# Point mutations in a minibinder against a bacterial dinitrogenase iron-molybdenum cofactor biosynthesis domain-containing protein

The target was a dinitrogenase iron-molybdenum cofactor biosynthesis domain-containing protein from bacteria.

Target sequence: MKVAIPIFGPRVSPRFDYAPGLLLFKLEDGKVVESEKFSLQAWDRLQRMQKLHDLGVQTLICGGIDGHSARILSDSGIRVIAWVAGEAEEAMRCFLRGKLRPGVELCPRCRRGQRRGRRFPWE

Starting minibinder sequence: QRRISLSRLIRMMDAAERRGLAVVARRGRLRIVPATPMMRDQYRYMKKLNREEQKAYLEQIFEPGGIEIRDDQ

The two are predicted to dock like this:
Amino acid sequence: MKVAIPIFGPRVSPRFDYAPGLLLFKLEDGKVVESEKFSLQAWDRLQRMQKLHDLGVQTLICGGIDGHSARILSDSGIRVIAWVAGEAEEAMRCFLRGKLRPGVELCPRCRRGQRRGRRFPWE
Amino acid sequence: QRRISLSRLIRMMDAAERRGLAVVARRGRLRIVPATPMMRDQYRYMKKLNREEQKAYLEQIFEPGGIEIRDDQ
């Protein structure tokens, strides 16, 4: 299984559309067996979605994403876990434990119950 | 309000944070709202960045709401 995280530095990027980078994780038997970073800076929104398909991404963990993009990706078979903020490595750890939900704040020491829905001021 | 300098935006965000508030962009306008835990986490991360990184980070947050961030003079 392949999981992708749009990133800004070590963190989940605030927005899917303009993330400067992407982390790609390959999972086998519930464990990360491979990871790779890609630059996305030369890509527009449609090219980014095509890249996700070309990479064989099955799950996208991201921050803000517009409803149209999220619908397109979901309709094409990509599971979208949106409205995630925090460190990308923590997001991946939460995902592996089956505890990652939309809108979850990713500081394990700081994590409290979080409301679903809009978590970013630009949305 | 459609354009703002980076320094002015950060000063607004600093002032808001001291009051438990956050700056948001909607439909080309800046608004002050109660800060959520996620907004406060993003503010604190932004404050660790250098000026070039701050501009790039804040552009992702504010430009979708119709605010253009200018370089400082």

All structures and outcomes below reflect how a predictive model saw the interface, and none was measured in a laboratory.

## 1. Leu49Phe

The Leu49Phe candidate was expected to be a weaker binder than the starting design, which remained the template. Leu49 lay in a binder loop and only grazed target Phe8. With phenylalanine there, the binder could not be placed reliably on the target. A larger, stiffer side chain may have been hard to accommodate at this edge of the interface, even beside another aromatic ring.

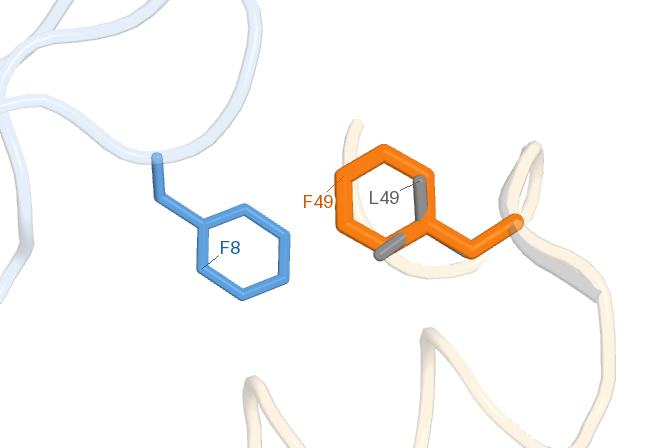
Leu49Phe laid onto the earlier design's pose, with the old side chain in gray, the new one in orange and target Phe8 in blue. Each close-up shows one of several predicted models, with close polar atoms joined by dashes; the text goes by what most predictions agree on, which may be fewer bonds.

## 2. Tyr45Ile

Tyr45Ile, in the binder's second helix, was also expected to give a weaker binder and was not kept. Tyr45 had rested against target Phe8 and Arg11, whereas the isoleucine candidate yielded no dependable model of the complex. A tyrosine ring offers a broad face to both aromatic and arginine side chains. Isoleucine is hydrophobic too, but probably lacked the reach and flat shape to serve both neighbours.

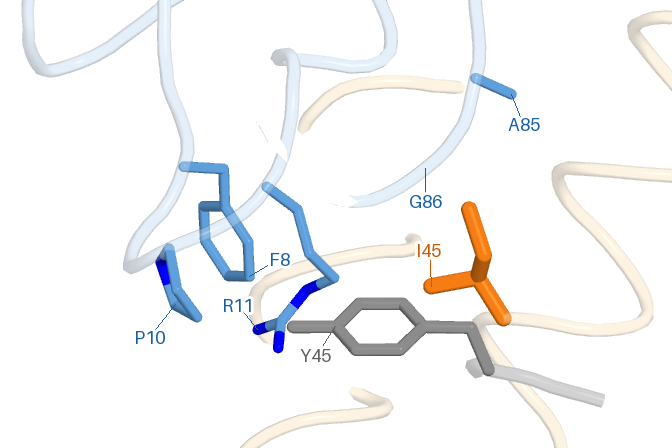
Tyr45Ile with target Phe8, Pro10, Arg11, Ala85 and Gly86.

## 3. Glu53Gln

With Glu53Gln in the third helix, the design was expected to be a stronger binder, and it became the template. Glutamate and glutamine each made only glancing contact with target Phe8, so the local contacts did not explain the gain. The mutation removed a negative charge at almost constant size, and the binder shifted on the target. Either effect may have contributed.

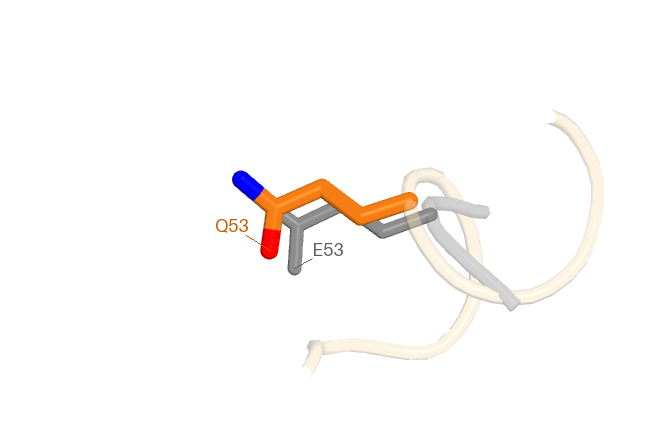
Glu53Gln, with no target residue near enough to be drawn.

## 4. Asp41His

The mutation Asp41His, in the second helix, produced a candidate expected to be a much weaker binder, and the template was retained. Asp41 had formed a salt bridge with target Arg11. Once it was replaced, the binding arrangement became uncertain. Histidine is bulkier and mostly uncharged at neutral pH, which probably made it a poor partner for the positively charged arginine.

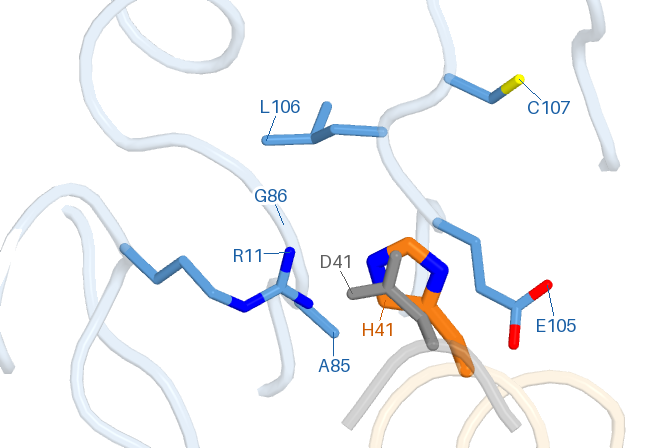
Asp41His among target Arg11, Ala85, Gly86, Glu105, Leu106 and Cys107.

## 5. Gln53Leu

A candidate carrying Gln53Leu was expected to bind about as well as the template, so glutamine stayed. Leucine, like glutamine, merely brushed target Phe8. Offering a hydrophobic side chain to that ring brought no closer packing, and in this template the position seemed to accept either uncharged residue.

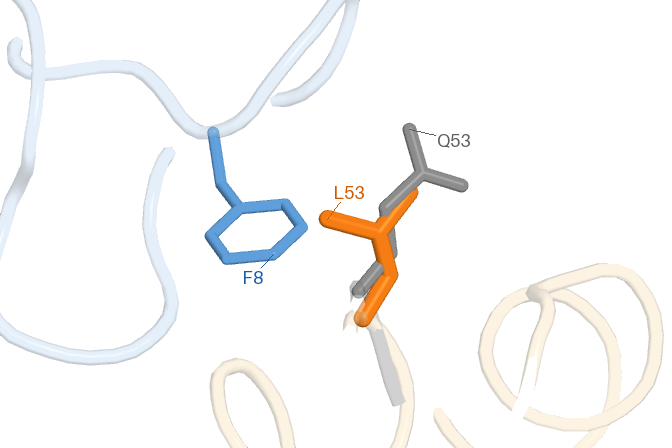
Gln53Leu beside target Phe8.

## 6. Pro37Glu

Pro37Glu, in the second helix, was expected to make a much stronger binder and was carried forward alongside Glu53Gln. Pro37 had lain against target Glu105, whereas Glu37 lay against target Arg109. The binder settled into a shifted position, in which its Met38 gained contacts with target Leu106, Cys107 and Cys110.

Although glutamate complements arginine in charge, the modelled contact was packing rather than a salt bridge. The benefit may instead have come from replacing the rigid proline ring with a longer, flexible side chain, allowing this part of the helix, and Met38 especially, to fit more closely against the target loop.

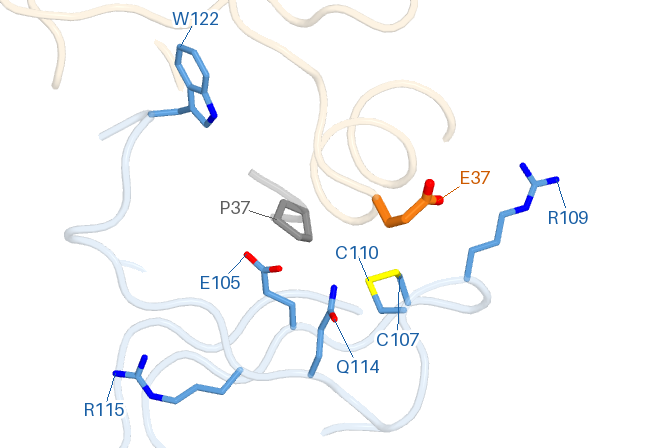
Pro37Glu with nearby target residues, including Glu105, Cys107, Arg109 and Cys110.

## 7. Ala56Gln

Predicted binding was essentially unchanged by Ala56Gln in the third helix, and the mutation was not adopted. Both alanine and glutamine sat against target Phe8. There was apparently room for a longer, flexible side chain, but its amide found no hydrogen-bonding partner on the target.

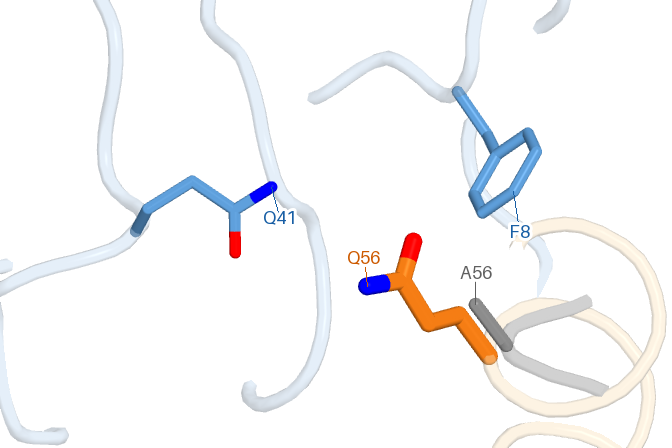
Ala56Gln with target Phe8 and Gln41.

## 8. Asp41Ser

The Asp41Ser candidate was expected to be a much weaker binder and was set aside. In the template, Asp41 formed its salt bridge with target Arg11 and also touched target Cys107. Serine still hydrogen-bonded to Arg11, but lost both the charge pairing and the cysteine contact. Together with the histidine result, this suggested that polarity alone could not replace the carboxylate.

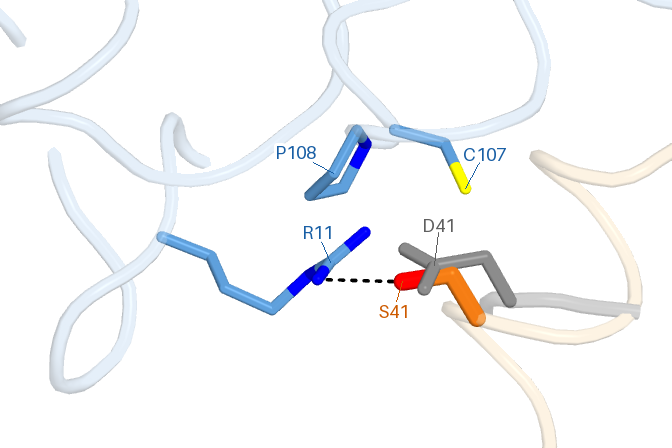
Asp41Ser with target Arg11, Cys107 and Pro108.

## 9. Gln53Leu

Gln53Leu was tried again, now on the template containing Glu37, and this time a much weaker binder was expected. Glutamine was retained. Gln53 still had only marginal contact with target Phe8, yet the leucine candidate could not be docked with any certainty.

So slight a contact did not account for the loss. Because the same mutation had been neutral before Pro37Glu, the accompanying shift of the binder may have changed what position 53 could accept. Tolerance in one template did not guarantee tolerance in the next.

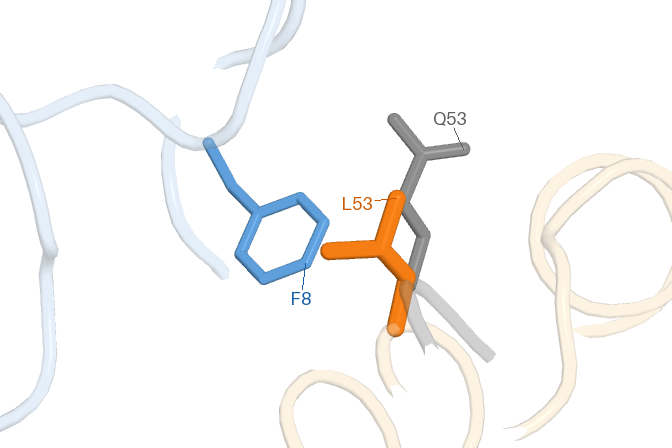
Gln53Leu shown with target Phe8.

## 10. Glu63Leu

Glu63Leu, in the third helix, was expected to make neither a stronger nor a weaker binder, and the template stood. Glu63 had no persistent contact with the target, while leucine just reached target Tyr18. That light hydrophobic touch was presumably too small to matter, and the negative charge appeared dispensable.

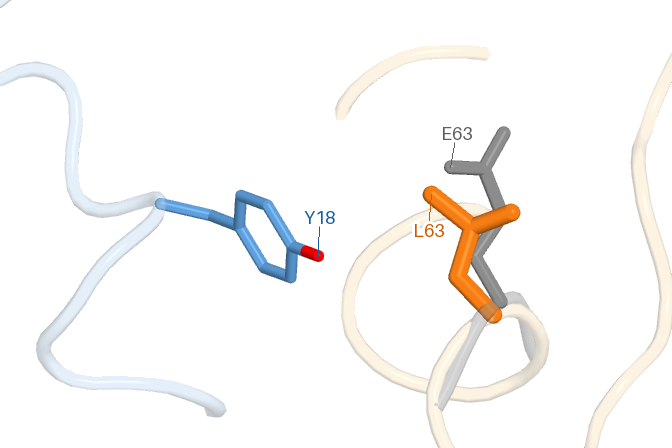
Glu63Leu near target Tyr18.

## 11. Gln60Tyr

A much weaker binder was expected from Gln60Tyr, also in the third helix, and the candidate was dropped. Gln60 had hydrogen-bonded to target Ser13 and to the backbone of target Arg15 and Tyr18, while nestling against Pro14, Arg15 and Tyr18 in the same stretch. No well-defined complex emerged with tyrosine.

A glutamine amide can donate and accept hydrogen bonds within a small space, which suits exposed backbone groups. Tyrosine holds its hydroxyl at the far end of a bulky ring and probably could not reproduce that geometry.

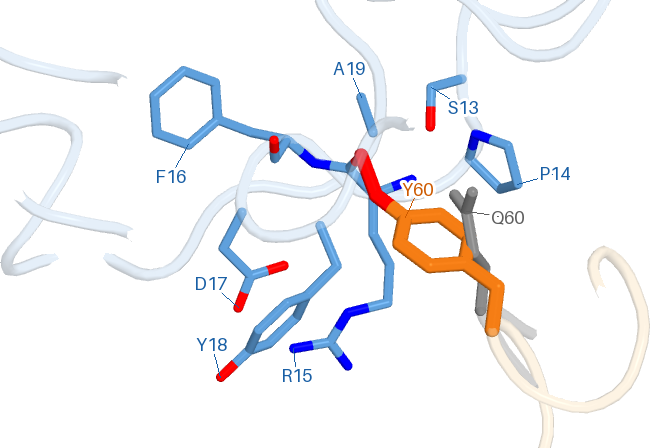
Gln60Tyr with the target segment from Ser13 to Ala19.

## 12. Met38Glu

Introducing Met38Glu into the second helix gave a design expected to be a much weaker binder, so methionine was kept. Met38 had fitted against target Ala85, Glu105, Leu106, Cys107 and Cys110, and the glutamate candidate had no trustworthy placement. Flexible, nonpolar methionine is well suited to an irregular loop surface. Glutamate would probably have paid a price for partly burying its charge, and may also have been repelled by target Glu105.

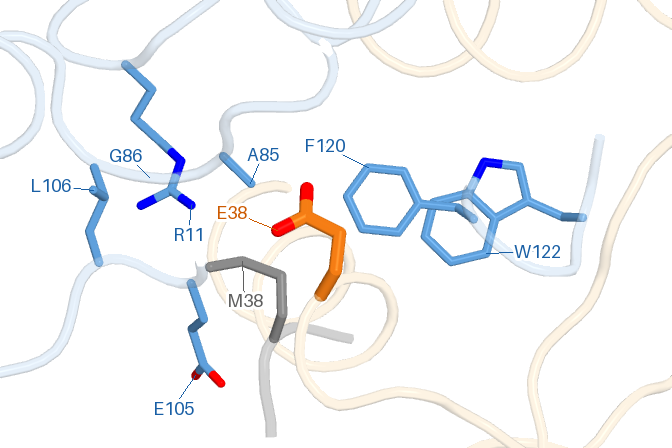
Met38Glu with surrounding target residues, including Arg11, Ala85, Glu105 and Leu106.

## 13. Ile61Phe

The candidate with Ile61Phe in the third helix was expected to be a stronger binder. It became the template, retaining Glu37 and Gln53. Both isoleucine and phenylalanine contacted target Pro14. Elsewhere, binder Glu63 came to rest against target Tyr18, while binder Gln60 lost its hydrogen bond to the Tyr18 backbone.

Aromatic rings often stack favorably on proline, so phenylalanine may have improved an existing contact without finding a new partner. The rearrangement around Tyr18 could also have played a part.

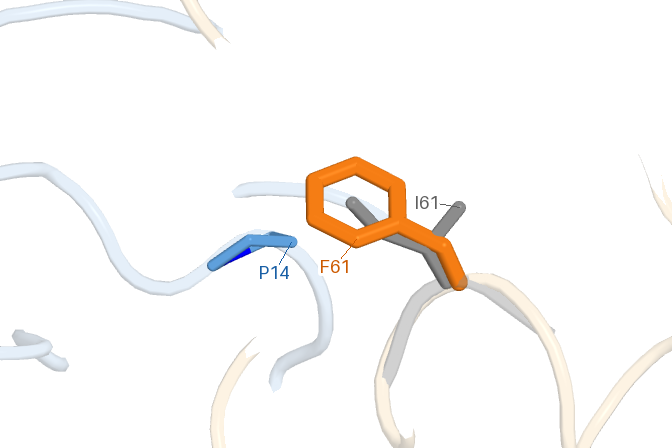
Ile61Phe next to target Pro14.

## 14. Tyr45Ala

Tyr45Ala was expected to leave a much weaker binder and was not carried forward. In this template, Tyr45 spanned target Phe8, Pro10 and Arg11. Cutting it back to a methyl group left the model unable to settle on a bound arrangement. As isoleucine had also fared poorly, the position appeared to need a large, flat side chain, although neither candidate separated the role of the ring from that of its hydroxyl.

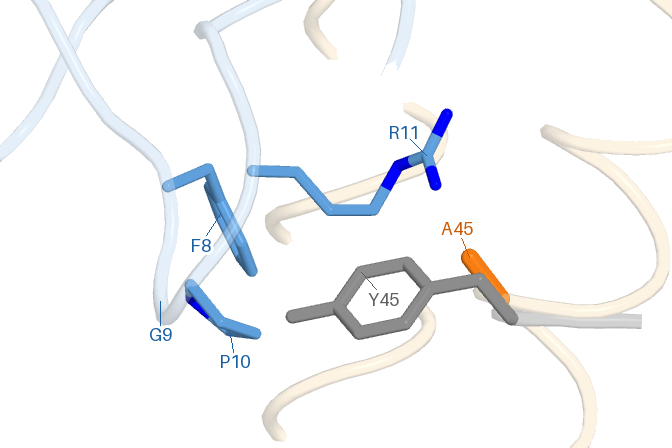
Tyr45Ala with target Phe8, Gly9, Pro10 and Arg11.

## 15. Asp41Ser

Repeated on the template containing Phe61, Asp41Ser was expected to give a weaker binder, and aspartate remained. A hydrogen bond to target Arg11 again replaced the salt bridge, and the contact with target Cys107 disappeared. Meanwhile, binder Gln60 regained its bond to the backbone of target Tyr18, and binder Pro64 met target Trp122. These additions may explain why the penalty was smaller than before, but they did not cancel it.

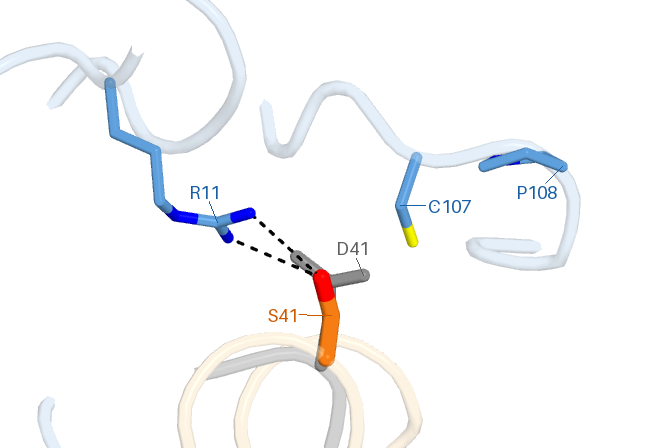
Asp41Ser alongside target Arg11, Cys107 and Pro108.

## 16. Phe61Met

With Phe61Met, the design was expected to be a much weaker binder, and the template kept phenylalanine. Methionine maintained the contact with target Pro14 and added one with target Trp122, but binder Glu63 and Pro64 both lost their packing against target Tyr18. Phenylalanine had thus outperformed both isoleucine and methionine. Its rigid ring may have matched the proline better and helped hold the adjoining turn of the helix near Tyr18.

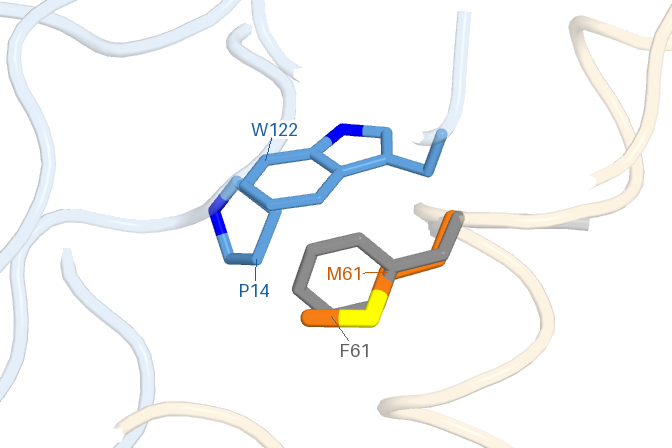
Phe61Met with target Pro14 and Trp122.

## 17. Ala56Val

The Ala56Val candidate was expected to be a much weaker binder and was discarded. Valine contacted target Phe8 as alanine had, but binder Glu63 no longer lay against target Tyr18. Size alone was an unlikely cause, since the larger glutamine had been tolerated, albeit in an earlier template. Valine branches close to the backbone and is less favorable in helices, so it may have disturbed the third helix or its seating on the target.

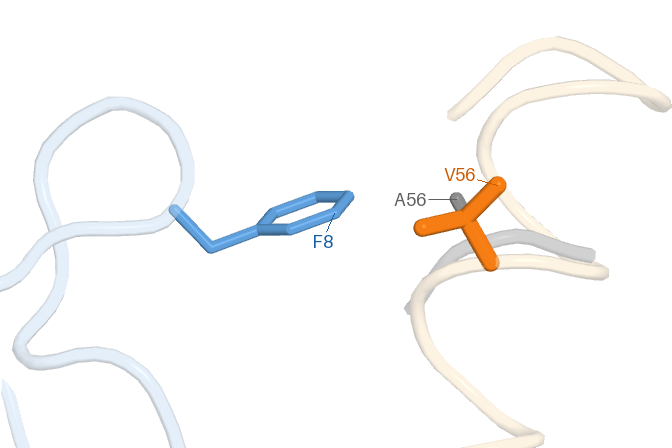
Ala56Val beside target Phe8.

## 18. Glu37Leu

Glu37Leu was expected to yield a binder of similar strength, and the template was left unchanged. Leucine preserved the packing against target Arg109 and also reached target Cys110. That an uncharged residue did as well as glutamate suggested that the earlier gain at this position owed more to removing proline, or to side-chain packing, than to charge attraction.

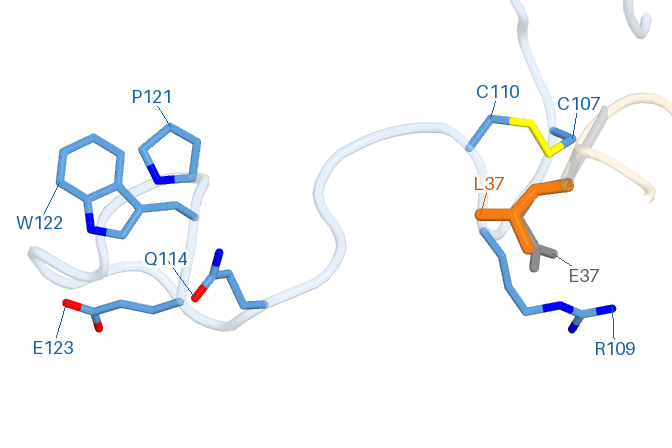
Glu37Leu with nearby target residues, including Cys107, Arg109, Cys110 and Trp122.

## Final design and predicted preferences

The best design combined Pro37Glu, Glu53Gln and Ile61Phe. It was expected to be a much stronger binder than the starting design, and its interface was modelled with confidence.

Final minibinder sequence: QRRISLSRLIRMMDAAERRGLAVVARRGRLRIVPATEMMRDQYRYMKKLNREQQKAYLEQFFEPGGIEIRDDQ

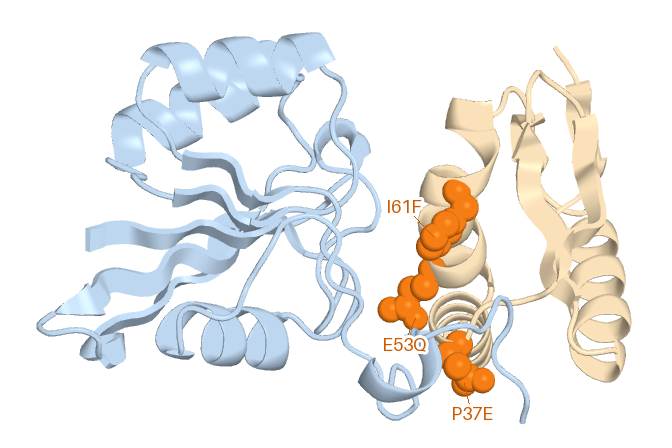
The whole final complex, with the target in pale blue, the binder in pale orange and the side chains changed by Pro37Glu, Glu53Gln and Ile61Phe as orange spheres.

The predictions favored a binder that laid two helices across a target site made mostly of loops. On the second helix, they favored a flexible, nonpolar Met38 against target Ala85 and the loop from Glu105 to Cys110, a negatively charged Asp41 paired with target Arg11, and an aromatic Tyr45 across target Phe8, Pro10 and Arg11. At binder position 37, next to target Arg109, glutamate was preferred to proline, and leucine served about equally well.

On the third helix, the predictions favored the hydrogen-bonding amide of Gln60 at target Ser13 and the Arg15 backbone, and an aromatic Phe61 on target Pro14. Binder Tyr57 (against target Phe8 and Pro14) and Pro64 (against target Arg15 and Tyr18) also lined the interface but were never varied. Glutamine was the most dependable residue at position 53, and alanine sufficed at position 56.

The predictions argued against removing the charge at binder position 41, introducing a negative charge at 38, or giving up the ring at 45 or 61. They also disfavored phenylalanine at 49, tyrosine at 60, valine at 56 and, once Glu37 was present, leucine at 53. Adding hydrophobic side chains at the margins of the interface brought no predicted gain.